Researcher: How does a binder grip a site where greasy side chains and exposed backbone lie among charged residues that like to stay in water? Our target is UPF0125 protein VP02_09020 from Pseudomonas, and the binder is an 84-residue minibinder.

Target sequence: MIEIEVVYAAVDRQVLRACVVQEGTSVRAALVASGIADAFPELDLATCPVGIFGKQVADPERQVVQAADRLEIYRPLLADPKEIRRLRAAKAAQARQLEQ

Starting binder: SEEEEAALQAVVEQVLNFIRRAKKSPRLMIAEAGQMAYFLKNLKGFIELAKELGISPEGLEEAYEELKETYEEAEEAEKEAAAQ

Modeller: All structures and binding effects here come from prediction, with none measured in a laboratory. The binder's first two helices meet the target's loop around Leu77 and the helix that follows it. Each mutant is built on the template, meaning the best design so far.

Researcher: Binder Phe18, in helix 1, grazes target Arg75. Is this binder improved by F18L?

Modeller: It appears not; predicted binding hardly changes. Leucine also just brushes that arginine, so the ring probably adds little. The starting design remains the template.

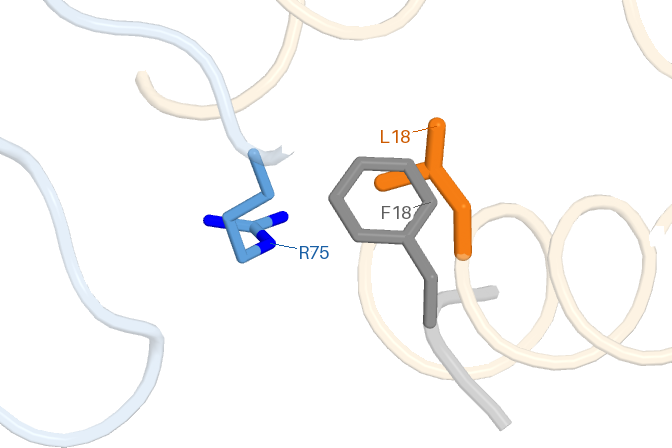
F18L beside target Arg75, with the old side chain gray, the new one orange and the target blue. These views use one predicted model apiece and draw its polar contacts as dashes; the text follows the consensus of the predictions, so the two can differ.

Researcher: Binder Leu28, in helix 2, has no lasting contact with the target. Is binding lost with L28I?

Modeller: No, it's predicted to be preserved. Isoleucine finds no steady partner either, which may be why moving the branch point matters little. The swap is left behind.

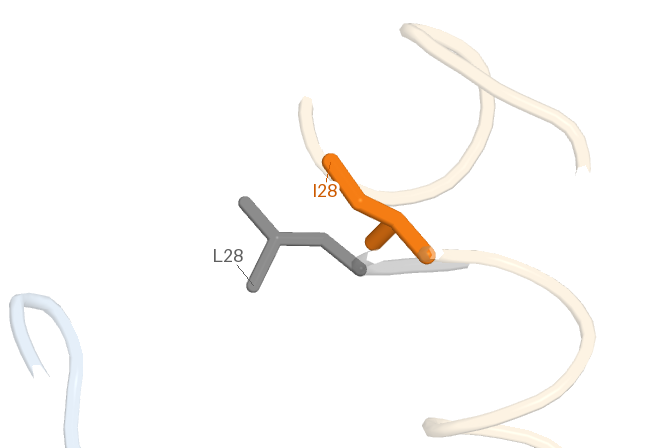
L28I, with no target residue near enough to draw.

Researcher: Binder Glu32, in helix 2, forms a salt bridge with target Arg75. Is E32I an upgrade?

Modeller: Yes, a predicted upgrade, and the new template. Isoleucine rests against target Ala9 and Gln14. Binder Arg21 gains a hydrogen bond to the target's Asp12 backbone, and binder Ser25 one to target Gln14. Covering this strand surface may be worth more than a salt bridge that competes with water.

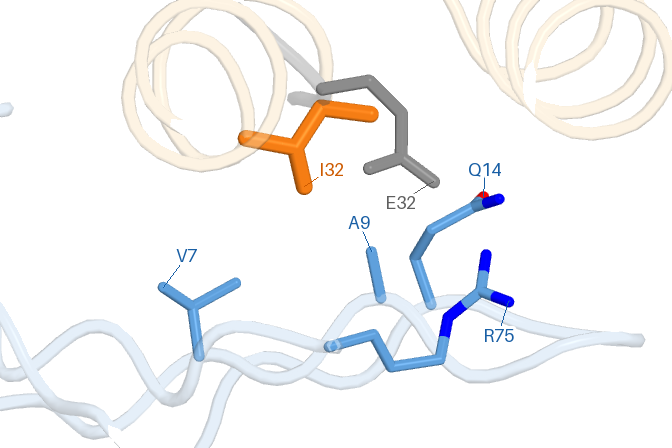
E32I with target Val7, Ala9, Gln14 and Arg75.

Researcher: Binder Phe39, in helix 2, leans on target Leu77. Evaluate F39Y: better binder, worse binder, or equivalent?

Modeller: Equivalent, as modelled, so phenylalanine stays. Tyrosine keeps that contact and hydrogen-bonds to the target's Arg75 backbone, while binder Leu43 loses target Leu77. The new bond may only repay the cost of stripping water from the hydroxyl.

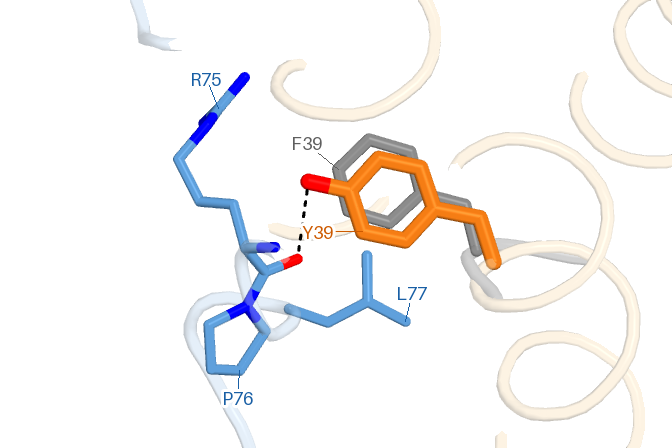
F39Y with target Arg75, Pro76 and Leu77.

Researcher: Binder Leu53, in helix 2, lies against target Arg88. What would you expect from L53M?

Modeller: Expect roughly unchanged binding. Methionine meets the same arginine, whose hydrocarbon stem seems to accept either side chain. The template keeps leucine.

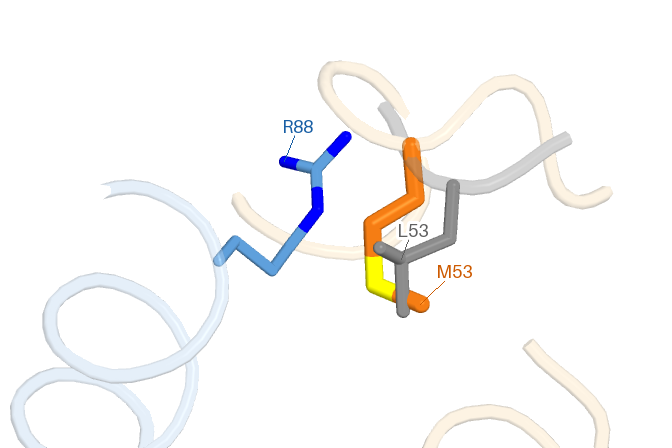
L53M beside target Arg88.

Researcher: Binder Tyr38, in helix 2, touches target Pro49 and Tyr74. Is the binder improved by Y38M?

Modeller: It appears so in the prediction, and this becomes the template. Methionine keeps only target Tyr74. Elsewhere, binder Val15 reaches target Leu77 and binder Arg27 pairs with target Glu5, though other polar links go. The gain may reflect a resettled interface, since the local contacts don't explain it.

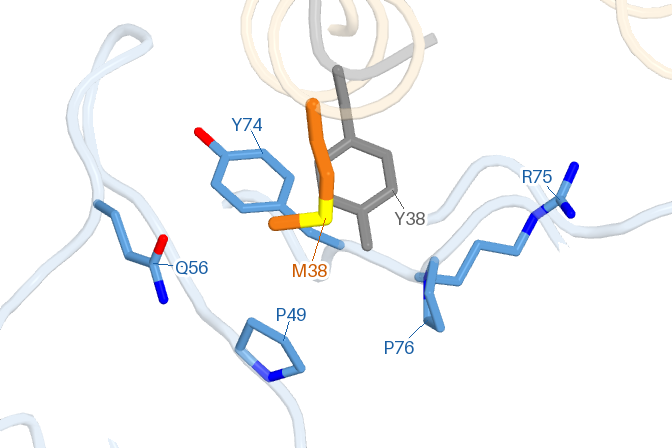
Y38M with target Pro49, Gln56, Tyr74, Arg75 and Pro76.

Researcher: Along helix 2, binder Met38 touches target Tyr74, binder Asn42 touches target Leu77 and hydrogen-bonds to its backbone, and binder Phe46 covers target Leu77 and Ile84. Is binding lost with M38Y, N42Q and F46L together?

Modeller: No, predicted binding is gained, and all three carry forward. The restored tyrosine meets target Pro49, Tyr74 and Arg75, glutamine touches target Leu77 without the hydrogen bond, and leucine sits on target Asp80 and Pro81. Binder Gln14 regains a bond to the target's Pro76 backbone. The combination may fit the loop better, but no single swap can take the credit.

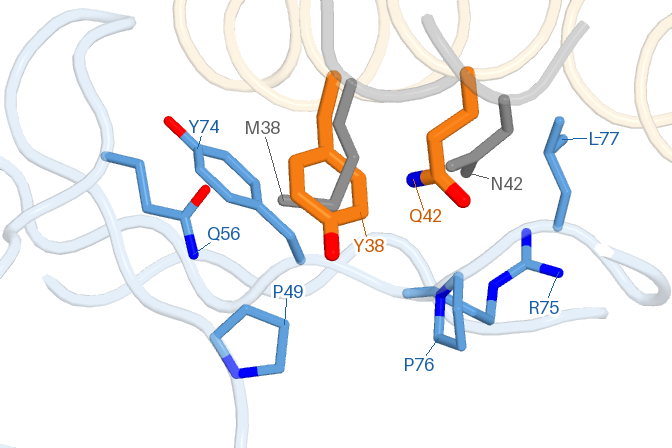
M38Y and N42Q with target Pro49, Gln56 and Tyr74 through Leu77.

Researcher: Binder Ile30, in helix 2, skims target Arg70. Is I30W an upgrade?

Modeller: No, more of a sidegrade in the prediction. Tryptophan reaches target Leu16 and Arg70, but added contact there seems to buy little. Isoleucine stays.

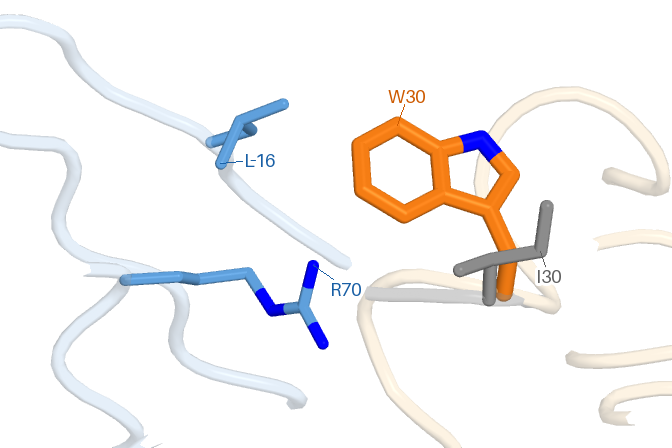
I30W with target Leu16 and Arg70.

Researcher: Binder Leu46 sits on target Asp80 and Pro81. Evaluate L46Y: better, worse, or equivalent?

Modeller: Equivalent in computed binding, so the template holds. Tyrosine shifts to target Ala79, and packing gained elsewhere perhaps offsets hydrogen bonds lost by binder Gln14 and Ser25.

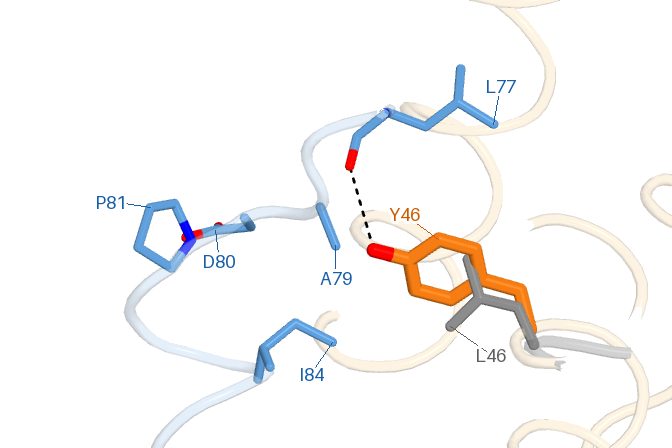
L46Y with target Leu77, Ala79, Asp80, Pro81 and Ile84.

Researcher: In helix 2, binder Ala31 just reaches target Val7, Arg70 and Glu72, and binder Ile32 contacts target Gln14. What would you expect from A31L with I32V?

Modeller: Expect stronger binding, probably; both enter the template. Leucine spans target Val7, Gln14 and Leu16, while valine settles on target Ala9. A larger side chain beside a smaller one may match these strands better, though their separate contributions are unknown.

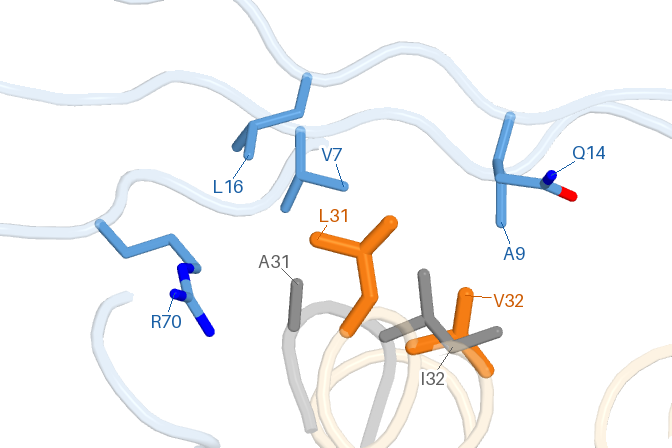
A31L and I32V with target Val7, Ala9, Gln14, Leu16 and Arg70.

Researcher: Binder Ala7, in helix 1, lightly touches target Ala79, Ile84 and Leu87, and binder Ile30 still skims target Arg70. Is the binder improved by A7V with I30L?

Modeller: It appears not; predicted binding worsens sharply, and neither is kept. Leucine only skims the same arginine, but valine presses on target Ile84. Binder Ser1 loses target Lys91, and binder Glu4 loses its packing and backbone hydrogen bond with target Arg88. Valine's bulk may displace the target helix, although that swap isn't isolated.

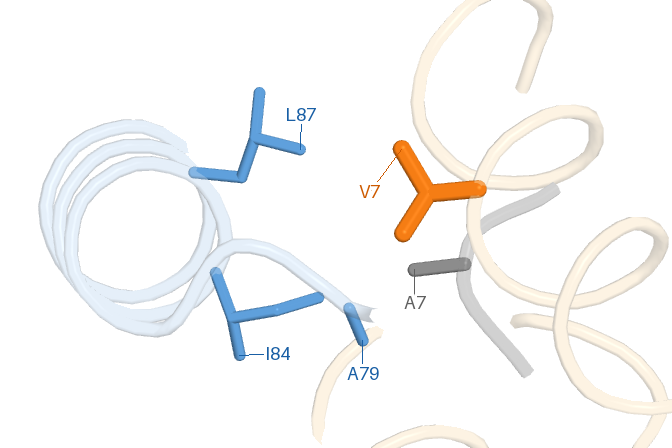
A7V with target Ala79, Ile84 and Leu87.

Researcher: Binder Leu8, in helix 1, rests against target Ile84. Is binding lost with L8M?

Modeller: Yes, modelled binding declines steeply, so leucine stays. Methionine holds no steady contact, and the binder again loses its touch on target Lys91 and the bond from its Glu4 to the target's Arg88 backbone. Leucine's branched shape probably braces the target helix better than a flexible chain does.

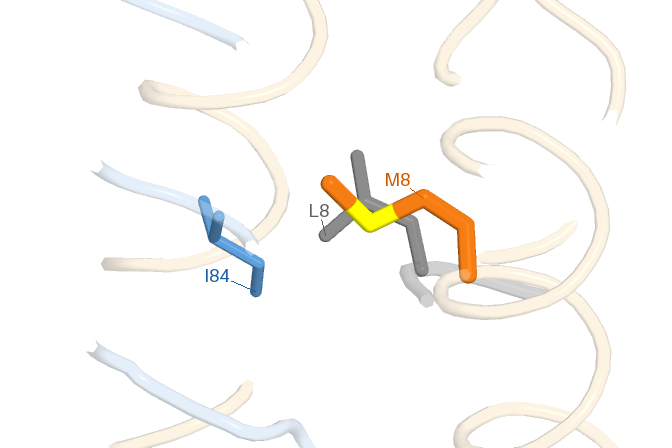
L8M beside target Ile84.

Researcher: Binder Glu4, in helix 1, lies against target Leu87 and Arg88, forming both a salt bridge and a backbone hydrogen bond with the arginine. Is E4S an upgrade?

Modeller: No, a predicted downgrade, and it is dropped. Serine keeps target Leu87 and hydrogen-bonds to target Glu83, but lets go of the arginine, while binder Ser1 and Leu8 lose their partners. It likely lacks the reach and charge to hold this end in place.

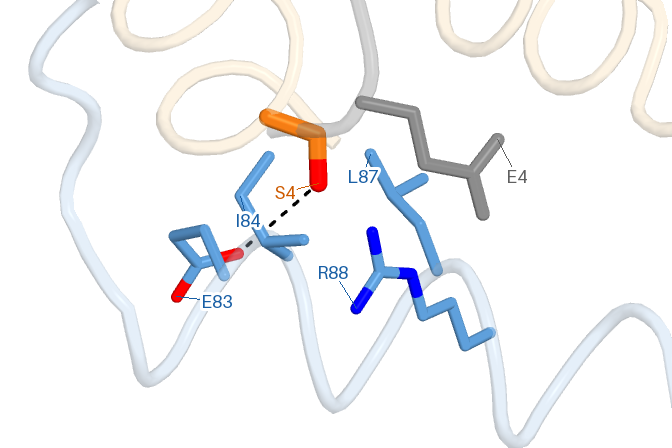
E4S with target Glu83, Ile84, Leu87 and Arg88.

Researcher: Binder Leu31 spans target Val7, Gln14 and Leu16. Evaluate L31D: better, worse, or equivalent?

Modeller: Equivalent by prediction, leaving the template unchanged. Aspartate retains only target Leu16, but binder Val32 picks up target Gln14, and binder Glu78 forms a salt bridge with target Arg70. These may compensate, so leucine doesn't seem essential here.

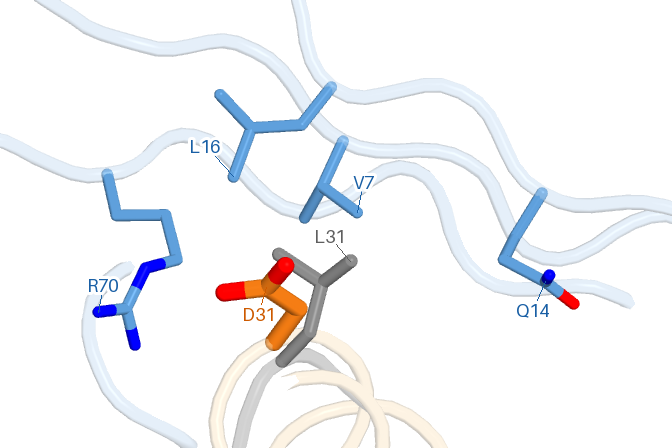
L31D with target Val7, Gln14, Leu16 and Arg70.

Researcher: Binder Gly34, in helix 2, scarcely meets target Gly54, Glu72 and Tyr74, while binder Ala7 brushes target Ala79, Ile84 and Leu87. What would you expect from A7V with G34K?

Modeller: Expect much weaker binding; the template stands. Valine contacts target Ala79 and Ile84, and lysine contacts target Phe53, Gly54 and Glu72. Yet binder Ser1, Val11 and Gln14 lose links to target Lys91, Leu78 and Pro76, respectively. Crowding by valine is again a suspect, but lysine could contribute.

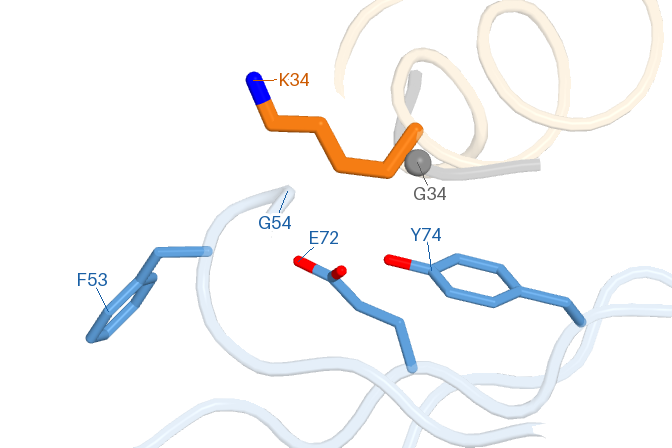
G34K with target Phe53, Gly54, Glu72 and Tyr74.

Researcher: Binder Val12, in helix 1, has no stable target partner, binder Phe39 touches target Arg75 and Leu77, and binder Leu46 touches target Asp80 and Pro81. Is the binder improved by V12I, F39Y and L46V?

Modeller: It appears not; computed binding is far worse, and none is adopted. Isoleucine finds no partner, tyrosine adds target Pro76 and a bond to the target's Arg75 backbone, and valine keeps only target Pro81. Binder Ser1 and Glu4 lose contacts with the target helix. F39Y alone is about neutral on an earlier template, which casts suspicion on the other swaps or the combination.

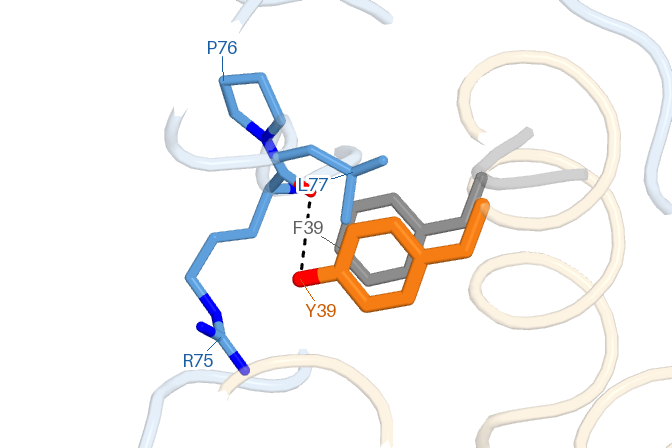
F39Y with target Arg75, Pro76 and Leu77.

Researcher: Which design comes out best overall?

Modeller: The template carrying A31L, E32V, N42Q and F46L relative to the start. Its predicted binding is far better than the starting binder's, and its interface is modelled with confidence.

Final binder: SEEEEAALQAVVEQVLNFIRRAKKSPRLMILVAGQMAYFLKQLKGLIELAKELGISPEGLEEAYEELKETYEEAEEAEKEAAAQ

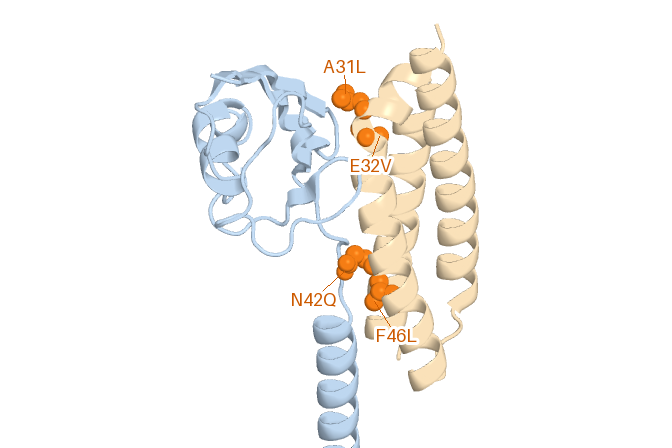
The final complex, with the target pale blue, the binder pale orange and side chains that differ from the start as orange spheres.

Researcher: What does this target want from a binder?

Modeller: The predictions favor a grip on its loop, strands and helix together. Binder Val11, Phe39, Gln42 and Leu43 surround target Leu77 with largely nonpolar packing, while binder Gln14 and Gln35 hydrogen-bond to the loop's backbone. Binder Tyr38, Gln42 and Leu46 are favored as a set, although methionine also serves at 38 on an earlier template.

Against the target's strands, they favor a branched hydrophobic residue over glutamate at binder position 32. Neighboring position 31 accepts leucine or aspartate, and extra bulk at 30 brings no clear gain.

Along the target's helix, they favor a long acidic side chain at binder position 4, facing target Arg88, and leucine at 8, facing target Ile84. Binder Leu49 and Leu53 add packing, and binder Glu52 pairs with target Arg85. Avoid serine at binder position 4 and methionine at 8, probably keep 7 small, and be wary of the combinations containing G34K or L46V. Every mutant predicted to bind worse loses the contact between binder Ser1 and target Lys91, which suggests keeping the start of helix 1 seated against the target.